# Side-chain substitutions in a minibinder against a Hymenobacter AAA family ATPase

This site on a Hymenobacter AAA family ATPase posed a mixed chemical problem. Tryptophans and a patch of aliphatic and aromatic side chains lay beside clustered charges of both signs, so a binder had to cover nonpolar surface while accommodating polar groups.

Target sequence: MALYVISGGPGAGKTTLLAALRRAGFVGVAEVSRALIQEQVALGSGLVPWLDLGGFAELAQARMVAQYVAASQHAGPVFFDRGLPDLLAYLEVASQPVPASTHAAVAAHPYQSPVFLAPPWPDIYVNDAERWQTFAEAQALYQALRRTYQALGYPVLDLPKASVAERVAFVQTVVGT

Starting binder: DEEERRERREREEEIEEEIDERADRFIRRMERLLSGGSNSEEIAKDFKLIKLFLGDFFDVEDD

In silico complex, binder last:
Amino acid sequence: MALYVISGGPGAGKTTLLAALRRAGFVGVAEVSRALIQEQVALGSGLVPWLDLGGFAELAQARMVAQYVAASQHAGPVFFDRGLPDLLAYLEVASQPVPASTHAAVAAHPYQSPVFLAPPWPDIYVNDAERWQTFAEAQALYQALRRTYQALGYPVLDLPKASVAERVAFVQTVVGT
Amino acid sequence: DEEERRERREREEEIEEEIDERADRFIRRMERLLSGGSNSEEIAKDFKLIKLFLGDFFDVEDD
């Protein structure tokens, strides 16, 4: 099994890359927050970030572990849009304590080296009325992600600031198939 | 089967629009609160974490 992480701040082309990898025939696992929020709104449960932040964080961690376990049974490469260590970076950026259960989950579920990070990219970053994170906040998340993955022993490779086709080729070359 | 997939997609789009509207109203409310008066440090930390979990919803580069 080969479970790779693609992470980075918002507005750096990460979702476009994952979609392109899927079109090229790879298995991709979407980030958990959007799906969880959609499910919880549909259920009317109140387990959404703006109503129950602690409960949502626990739900996100549990879903990421479940996705990891399911993906570990796949024979070919699997690309994750964010990994469990992203939760560590999130808590750091938000100046929140890291639960022991989060450290344990990260330690129990190692990904394949290397980790790919989408670097902050001013040319494609859009800051409009609907975007709540500034470019500076996107940069801070990127730096926290880099530190977090490196501290866990992962080599971190920046995705090229190039077309999505070039990014796909870069990833394919690195993973070797 | 095709009609069933279309109906499912339409429902998903409606839920996504509702989530986007609710999240946007919440974000704007919190930004006004944080800029307009005294804020507890805990509220600011929570707001940062909420924004991180919502980070990809409004990423126009990915649409």
């Amino acid at each position: 099994m080969a479970l790779y992480v693609i992470s980075g701040g918002p507005g750096a082309g990460k979702t476009t890359l994952l979609a392109a990898l899927r079109r090229a025939g790879f298995v991709g696992v979407a980030e958990v927050s959007r799906a969880l929020i959609q499910e919880q709104v549909a259920l009317g449960s109140g387990l959404v970030p703006w109503l129950d932040l602690g409960g949502f964080a626990e739900l996100a961690q549990a879903r990421m572990v479940a996705q990891y376990v399911a993906a570990s049974q796949h024979a070919g490469p699997v690309f994750f849009d964010r990994g469990l260590p992203d939760l560590l970076a999130y808590l750091e950026v938000a100046s929140q304590p890291v639960p022991a259960s989060t450290h344990a989950a990260v330690a129990a579920h190692p990904y394949q080296s290397p980790v790919f990070l989408a670097p902050p990219w001013p040319d494609i970053y859009v800051n409009d009325a609907e975007r709540w994170q500034t470019f500076a906040e996107a940069q801070a998340l990127y730096q926290a992600l880099r530190r977090t993955y490196q501290a866990l022993g992962y080599p971190v490779l920046d995705l090229p600031k190039a077309s999505v086709a070039e990014r796909v080729a870069f990833v394919q070359t690195v993973v070797g198939t | 089967d095709e009609e069933e997939r279309r109906e499912r997609r339409e429902r998903e789009e409606e839920i996504e629009e509702e989530i986007d509207e609710r999240a946007d109203r919440f974000i704007r409310r919190m930004e006004r609160l944080l800029s307009g008066g005294s804020n507890s440090e805990e509220i600011a930390k929570d707001f940062k974490l909420i924004k991180l979990f919502l980070g990809d919803f409004f990423d126009v580069e990915d649409d």

Structures and binding effects alike were computed, not measured, with a model scoring each interface.

The 63-residue binder began with its first helix against target Ile37, Gln38 and Val41. Its second ran from around target Leu53 and Tyr90 towards target Lys14 and Arg82, and both reached target Trp50 and Trp132. Every substitution was made in the binder, and each mutant was built from and compared with the best design so far, the incumbent.

## p.Ile15Gly and p.Leu54Trp

Combining p.Ile15Gly with p.Leu54Trp had a strongly negative predicted effect, and neither was kept. Binder Ile15 had grazed target Gln38 and Ala42, while binder Leu54 had rested against target Trp50 and Trp132. The mutant could not be placed reliably. Glycine may have destabilized the first helix, or tryptophan crowded the second helix's contacts.

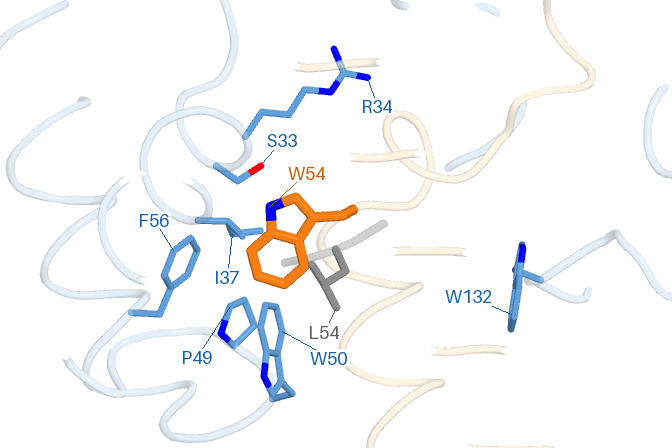
Binder p.Leu54Trp, with the old side chain gray, the new one orange and target residues, including Trp50 and Trp132, blue. The close-ups each come from a single predicted structure, whose polar contacts are dashed; only those that persist from model to model count as bonds in the text.

## p.Phe58Glu

The p.Phe58Glu mutant ranked about level with the starting design, which remained the incumbent. Late in the second helix, phenylalanine had touched target Trp132. Glutamate kept that contact, hydrogen-bonded to the same residue's backbone and formed a salt bridge with target Arg131. The cost of stripping water from a carboxylate may have offset these additions.

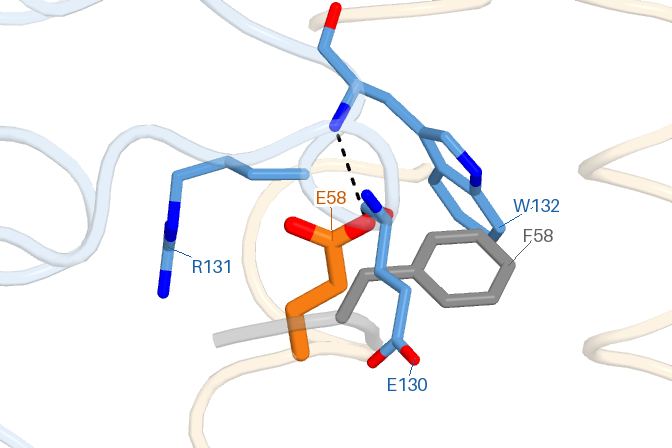
Binder p.Phe58Glu beside target Glu130, Arg131 and Trp132.

## p.Ile19Lys and p.Asp46Tyr

With p.Ile19Lys and p.Asp46Tyr, the modelled interface deteriorated sharply, and both were discarded. Binder Ile19 had covered target Ile37, Gln38 and Val41, and binder Asp46 had touched target Leu53 and hydrogen-bonded to target Gln96. No dependable arrangement emerged for the mutant. Either a charge against nonpolar surface or a bulky ring replacing a small polar group could have been responsible.

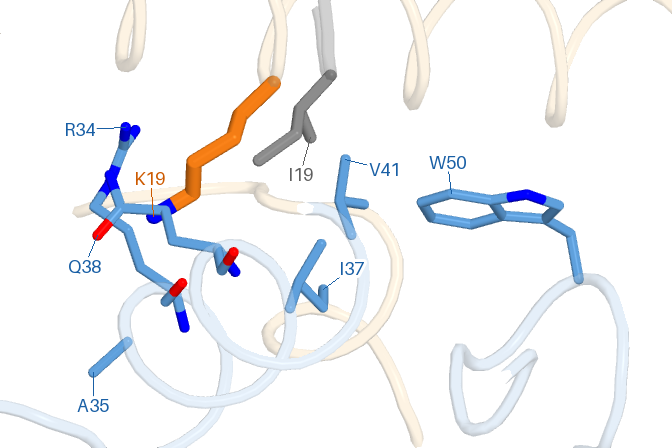
Binder p.Ile19Lys, superimposed on the earlier pose, near target Ile37, Gln38 and Val41.

## p.Ile50Val

The p.Ile50Val mutant ranked better and became the incumbent. Valine, one carbon smaller, met target Pro49 and Leu53 from the second helix, as isoleucine had. Elsewhere, binder Arg22 reached target Trp50, binder Val60 met target Arg34, and binder Asp59 gained a backbone hydrogen bond to target Thr15. The trimming may have let the binder settle differently.

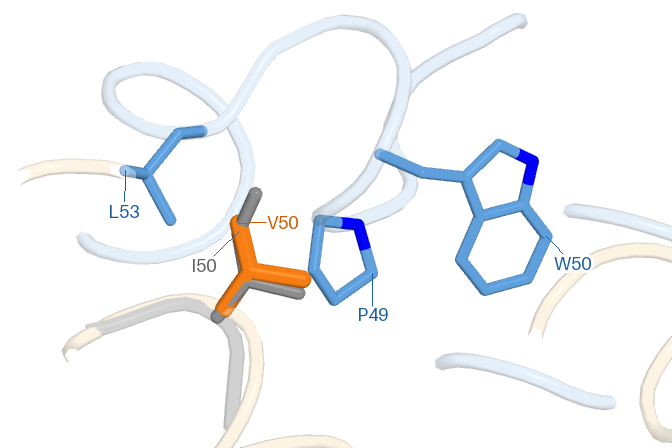
Binder p.Ile50Val with target Pro49, Trp50 and Leu53.

## p.Phe26Tyr

The predicted effect of p.Phe26Tyr was positive, and it was carried forward. Both rings lay against target Trp50 from the first helix, and the added hydroxyl had no evident target partner. Binder Ala23, Leu49 and Phe53 gained contacts with target Trp50, Leu91 and Ser33, respectively, while binder Asp56 and Asp59 lost some of theirs. This exchange did not clearly explain the gain.

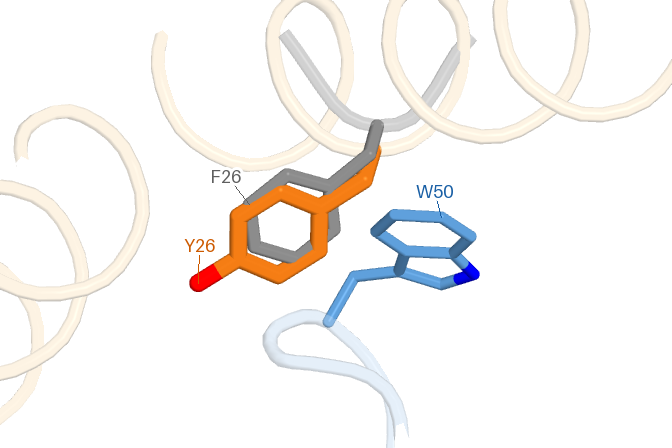
Binder p.Phe26Tyr next to target Trp50.

## p.Arg22Gln and p.Phe58Glu

Together, p.Arg22Gln and p.Phe58Glu improved the modelled interface, and both entered the incumbent. In the first helix, glutamine preserved arginine's contact with target Trp50 and added a hydrogen bond to it. Binder Glu58 lay against target Arg131 as well as Trp132. The earlier neutral result for p.Phe58Glu hinted that glutamine mattered, but the background had changed and p.Arg22Gln was never tested alone.

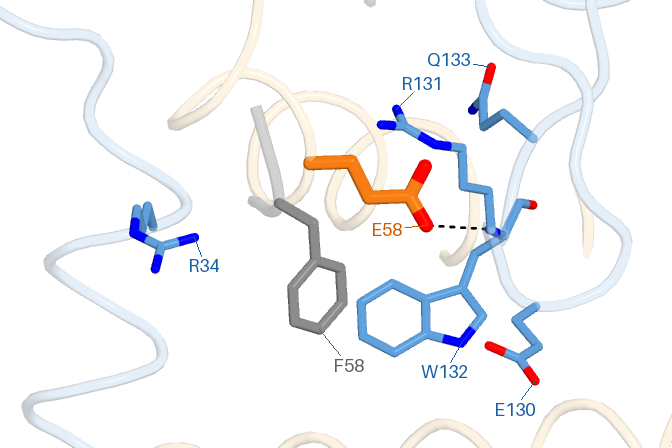
Binder p.Phe58Glu among target Arg34, Arg131, Trp132 and Gln133.

## p.Leu54Ala

By the score, p.Leu54Ala was far inferior, so leucine stayed. It had spanned target Trp50 and Trp132, and without it the model found no convincing placement for the binder. Alanine favors helices, which made lost nonpolar packing a likelier cause than a weakened helix.

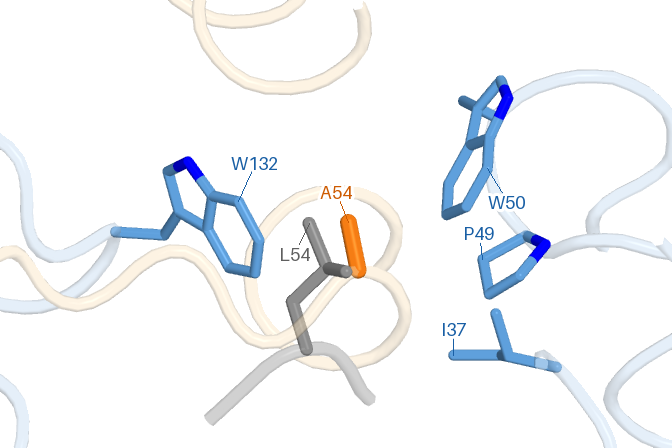
Binder p.Leu54Ala, overlaid on the earlier pose, with target Trp50 and Trp132.

## p.Asp62Asn

The predicted effect of p.Asp62Asn was neutral, and it was not retained. Neither side chain made lasting contact with the target from the binder's terminal loop, so removing the charge probably had little to disturb.

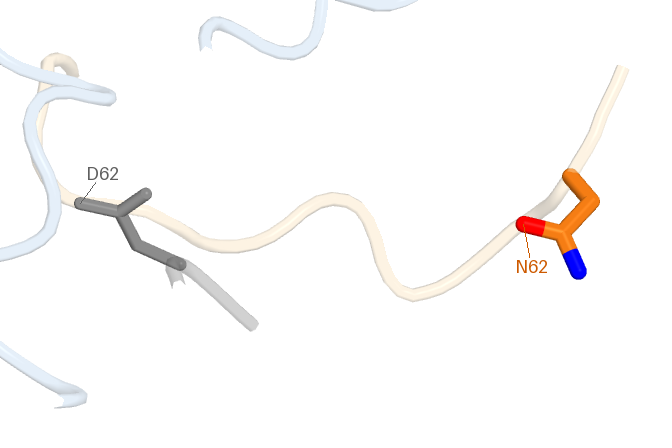
Binder p.Asp62Asn, with the old binder overlaid on the new pose and no target residue near enough to draw.

## p.Asp56Pro

The p.Asp56Pro mutant ranked far worse and was dropped. Binder Asp56 had formed salt bridges with target Lys14 and Arg82, despite lying near the target's acidic Glu31 and Asp81. The mutant's position on the target was uncertain. Proline removes both the charge and the backbone amide hydrogen used in helical bonding, so either loss could have mattered.

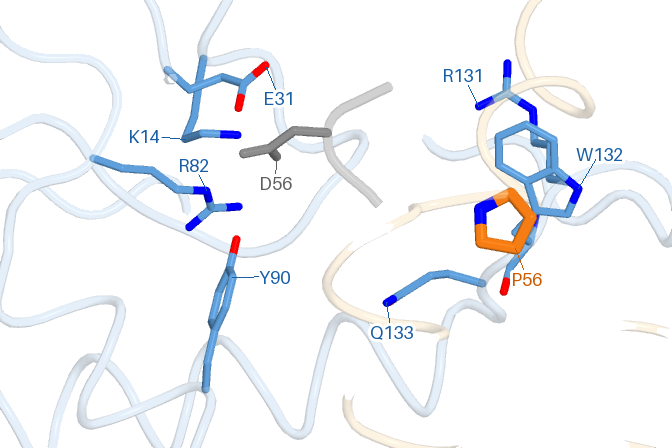
Binder p.Asp56Pro, placed on the earlier pose, near target Lys14, Glu31 and Arg82.

## p.Lys45Arg

Introducing p.Lys45Arg left the ranking essentially unchanged, and the incumbent stood. Like lysine, arginine touched target Ser95 from the second helix and made a backbone hydrogen bond to target Gln96. A main-chain bond would be expected to survive such a conservative exchange.

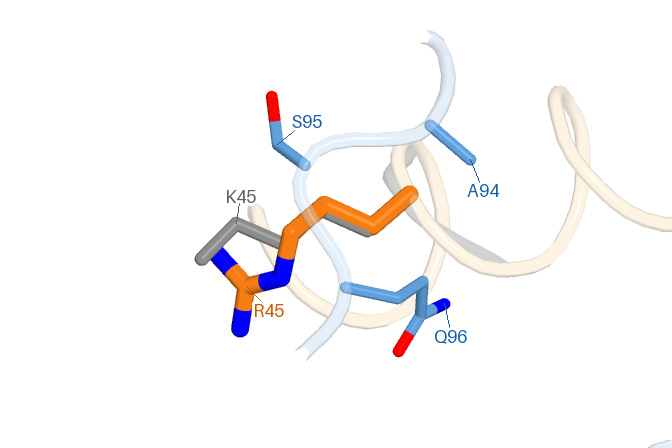
Binder p.Lys45Arg alongside target Ala94, Ser95 and Gln96.

## p.Asp24Gln

The p.Asp24Gln mutant was comparable by the score and was not adopted. Aspartate in the first helix had hydrogen-bonded to target Trp132, which glutamine only brushed, and binder Phe53 lost contact with target Leu87. Apparently neither interaction was essential here.

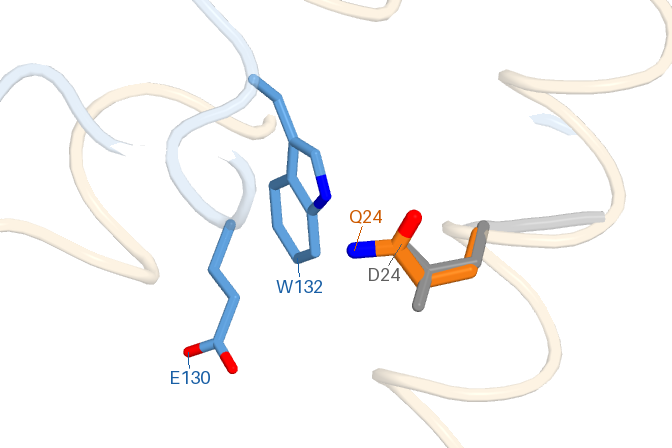
Binder p.Asp24Gln near target Glu130 and Trp132.

## p.Leu52Tyr and p.Glu58Ala

Pairing p.Leu52Tyr with p.Glu58Ala had no appreciable predicted effect, so neither was kept. Tyrosine preserved leucine's second-helix contacts with target Tyr90, Val93 and Leu141, reached target Gln133 and hydrogen-bonded to the backbone of target Glu137. Alanine still touched target Trp132 but lost Arg131. Both substitutions may have been neutral, or a gain and a loss may have cancelled.

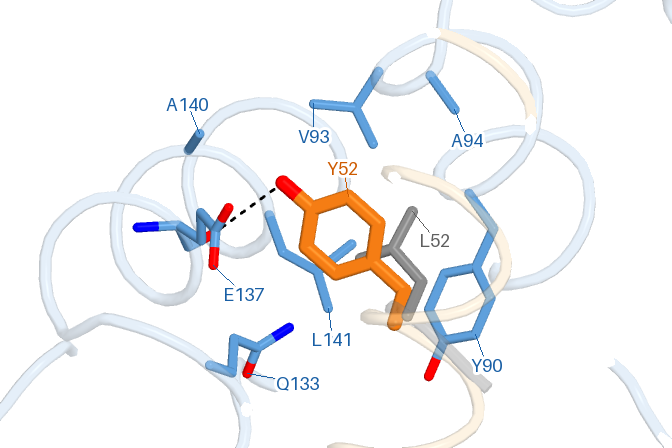
Binder p.Leu52Tyr among target Tyr90, Val93, Gln133, Glu137 and Leu141.

## p.Glu18Asp

The modelled interface deteriorated with p.Glu18Asp, and glutamate was retained. Both acids touched target Val41, so the contacts offered no explanation. Aspartate's lower helix propensity may have made it less suitable within the first helix.

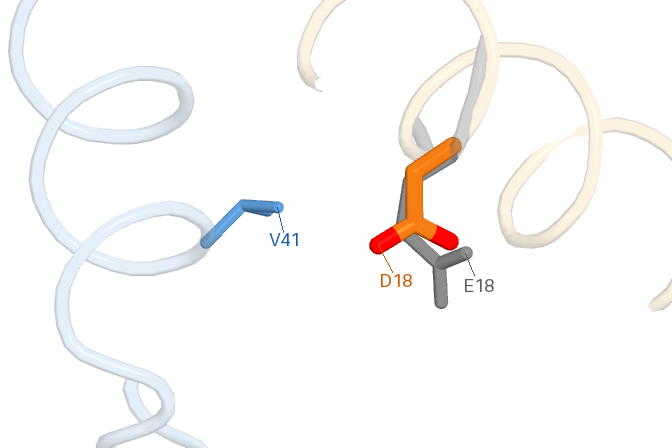
Binder p.Glu18Asp beside target Val41.

## p.Ile27Met

With p.Ile27Met, the design roughly tied the incumbent and did not replace it. Branched isoleucine and flexible methionine each leaned on target Trp132 from the first helix, suggesting that this nonpolar contact tolerated different shapes.

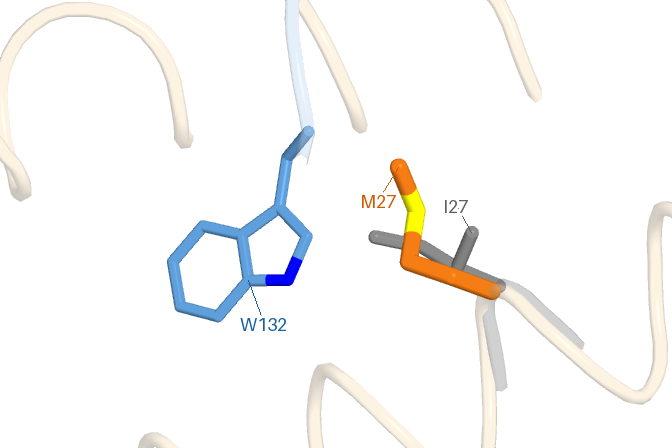
Binder p.Ile27Met next to target Trp132.

## p.Gln22Phe and p.Glu58Lys

The mutant carrying p.Gln22Phe and p.Glu58Lys was inferior by the score and was set aside. Phenylalanine still met target Trp50 but lacked glutamine's hydrogen bond. Lysine kept target Trp132 and exchanged target Arg131 for Glu130, consistent with its reversed charge. Binder Ile15 and Val50 also lost contact with target Gln38 and Trp50, respectively. The decline could not be assigned to either substitution alone.

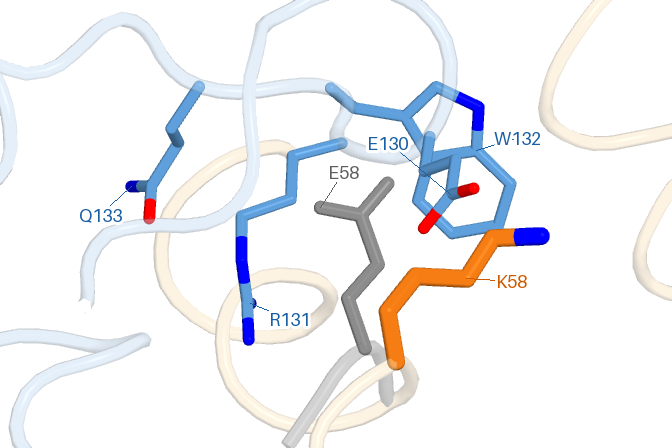
Binder p.Glu58Lys with target Glu130, Arg131 and Trp132.

## p.Leu54Phe

For p.Leu54Phe, the predicted effect was strongly negative, and the incumbent held. Leucine's packing against target Trp50 and Trp132 gave way to a complex too uncertain to interpret. Since alanine had also fared badly, the space probably required a particular size and shape, which a rigid ring did not supply despite being hydrophobic.

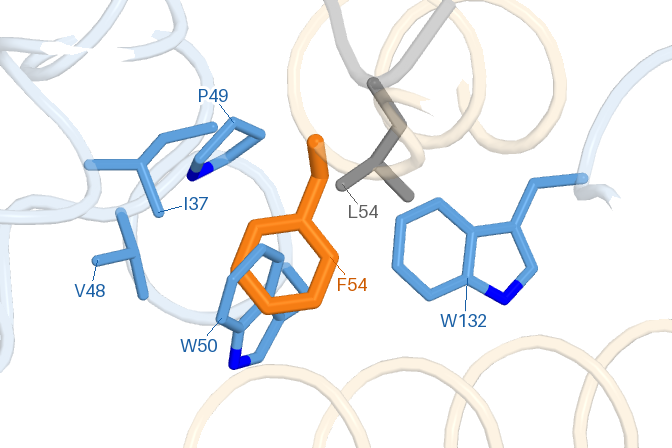
Binder p.Leu54Phe, superimposed on the earlier pose, near target Pro49, Trp50 and Trp132.

## p.Ile19Ala

The p.Ile19Ala mutant ranked about the same and was not carried forward. Alanine kept target Val41 but no longer reached Ile37 or Gln38, while binder Ala23 regained contact with target Trp50. Bulk here seemed dispensable, so the earlier drop with p.Ile19Lys more plausibly arose from lysine itself or the accompanying p.Asp46Tyr.

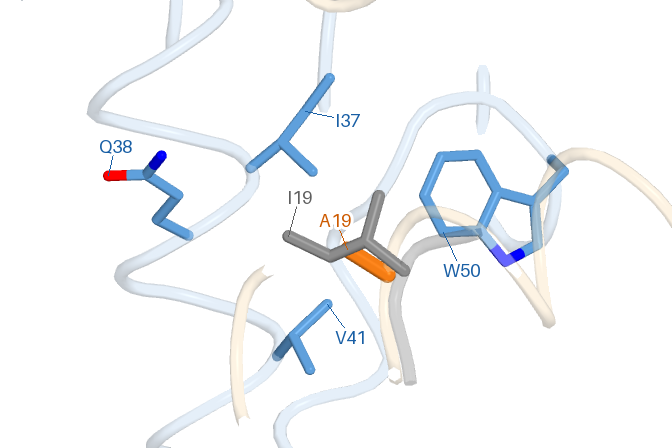
Binder p.Ile19Ala facing target Ile37, Gln38, Val41 and Trp50.

## The resulting design

The best design combined p.Arg22Gln, p.Phe26Tyr, p.Ile50Val and p.Phe58Glu. It ranked far better than the start, and its interface was predicted with confidence.

Final binder: DEEERRERREREEEIEEEIDEQADRYIRRMERLLSGGSNSEEIAKDFKLVKLFLGDFEDVEDD

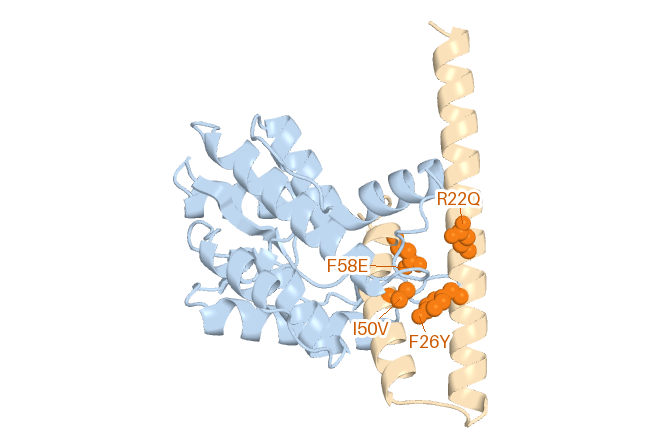
The final complex, with the target pale blue, the binder pale orange and side chains differing from the start as orange spheres.

## What the predictions favored

The predictions favored a nonpolar face on the binder's second helix. The clearest requirement was leucine at binder position 54, against target Trp50 and Trp132, and valine was preferred to isoleucine at binder position 50. Binder Leu49 and Phe53 covered the patch around target Leu53 and Tyr90, although neither was varied. Binder Asp56 supplied an acid for target Lys14 and Arg82, but comparison with proline alone could not establish that its charge was necessary.

On the binder's first helix, the predictions favored Tyr26 against target Trp50 and glutamate over aspartate at position 18. Hydrogen-bonding Gln22 in the binder was favored together with its Glu58. Binder positions 19, 24, 27, 45 and 62 tolerated the single substitutions tried, and extra contacts did not reliably raise the ranking.

The substitutions to avoid, by these predictions, were alanine or an aromatic ring at binder position 54, proline at 56 and aspartate at 18. Binder Gly15 with Trp54, Lys19 with Tyr46, and Phe22 with Lys58 were disfavored as pairs. Overall, the modelled target rewarded a binder that kept leucine against its two tryptophans and adjusted the side chains around that contact.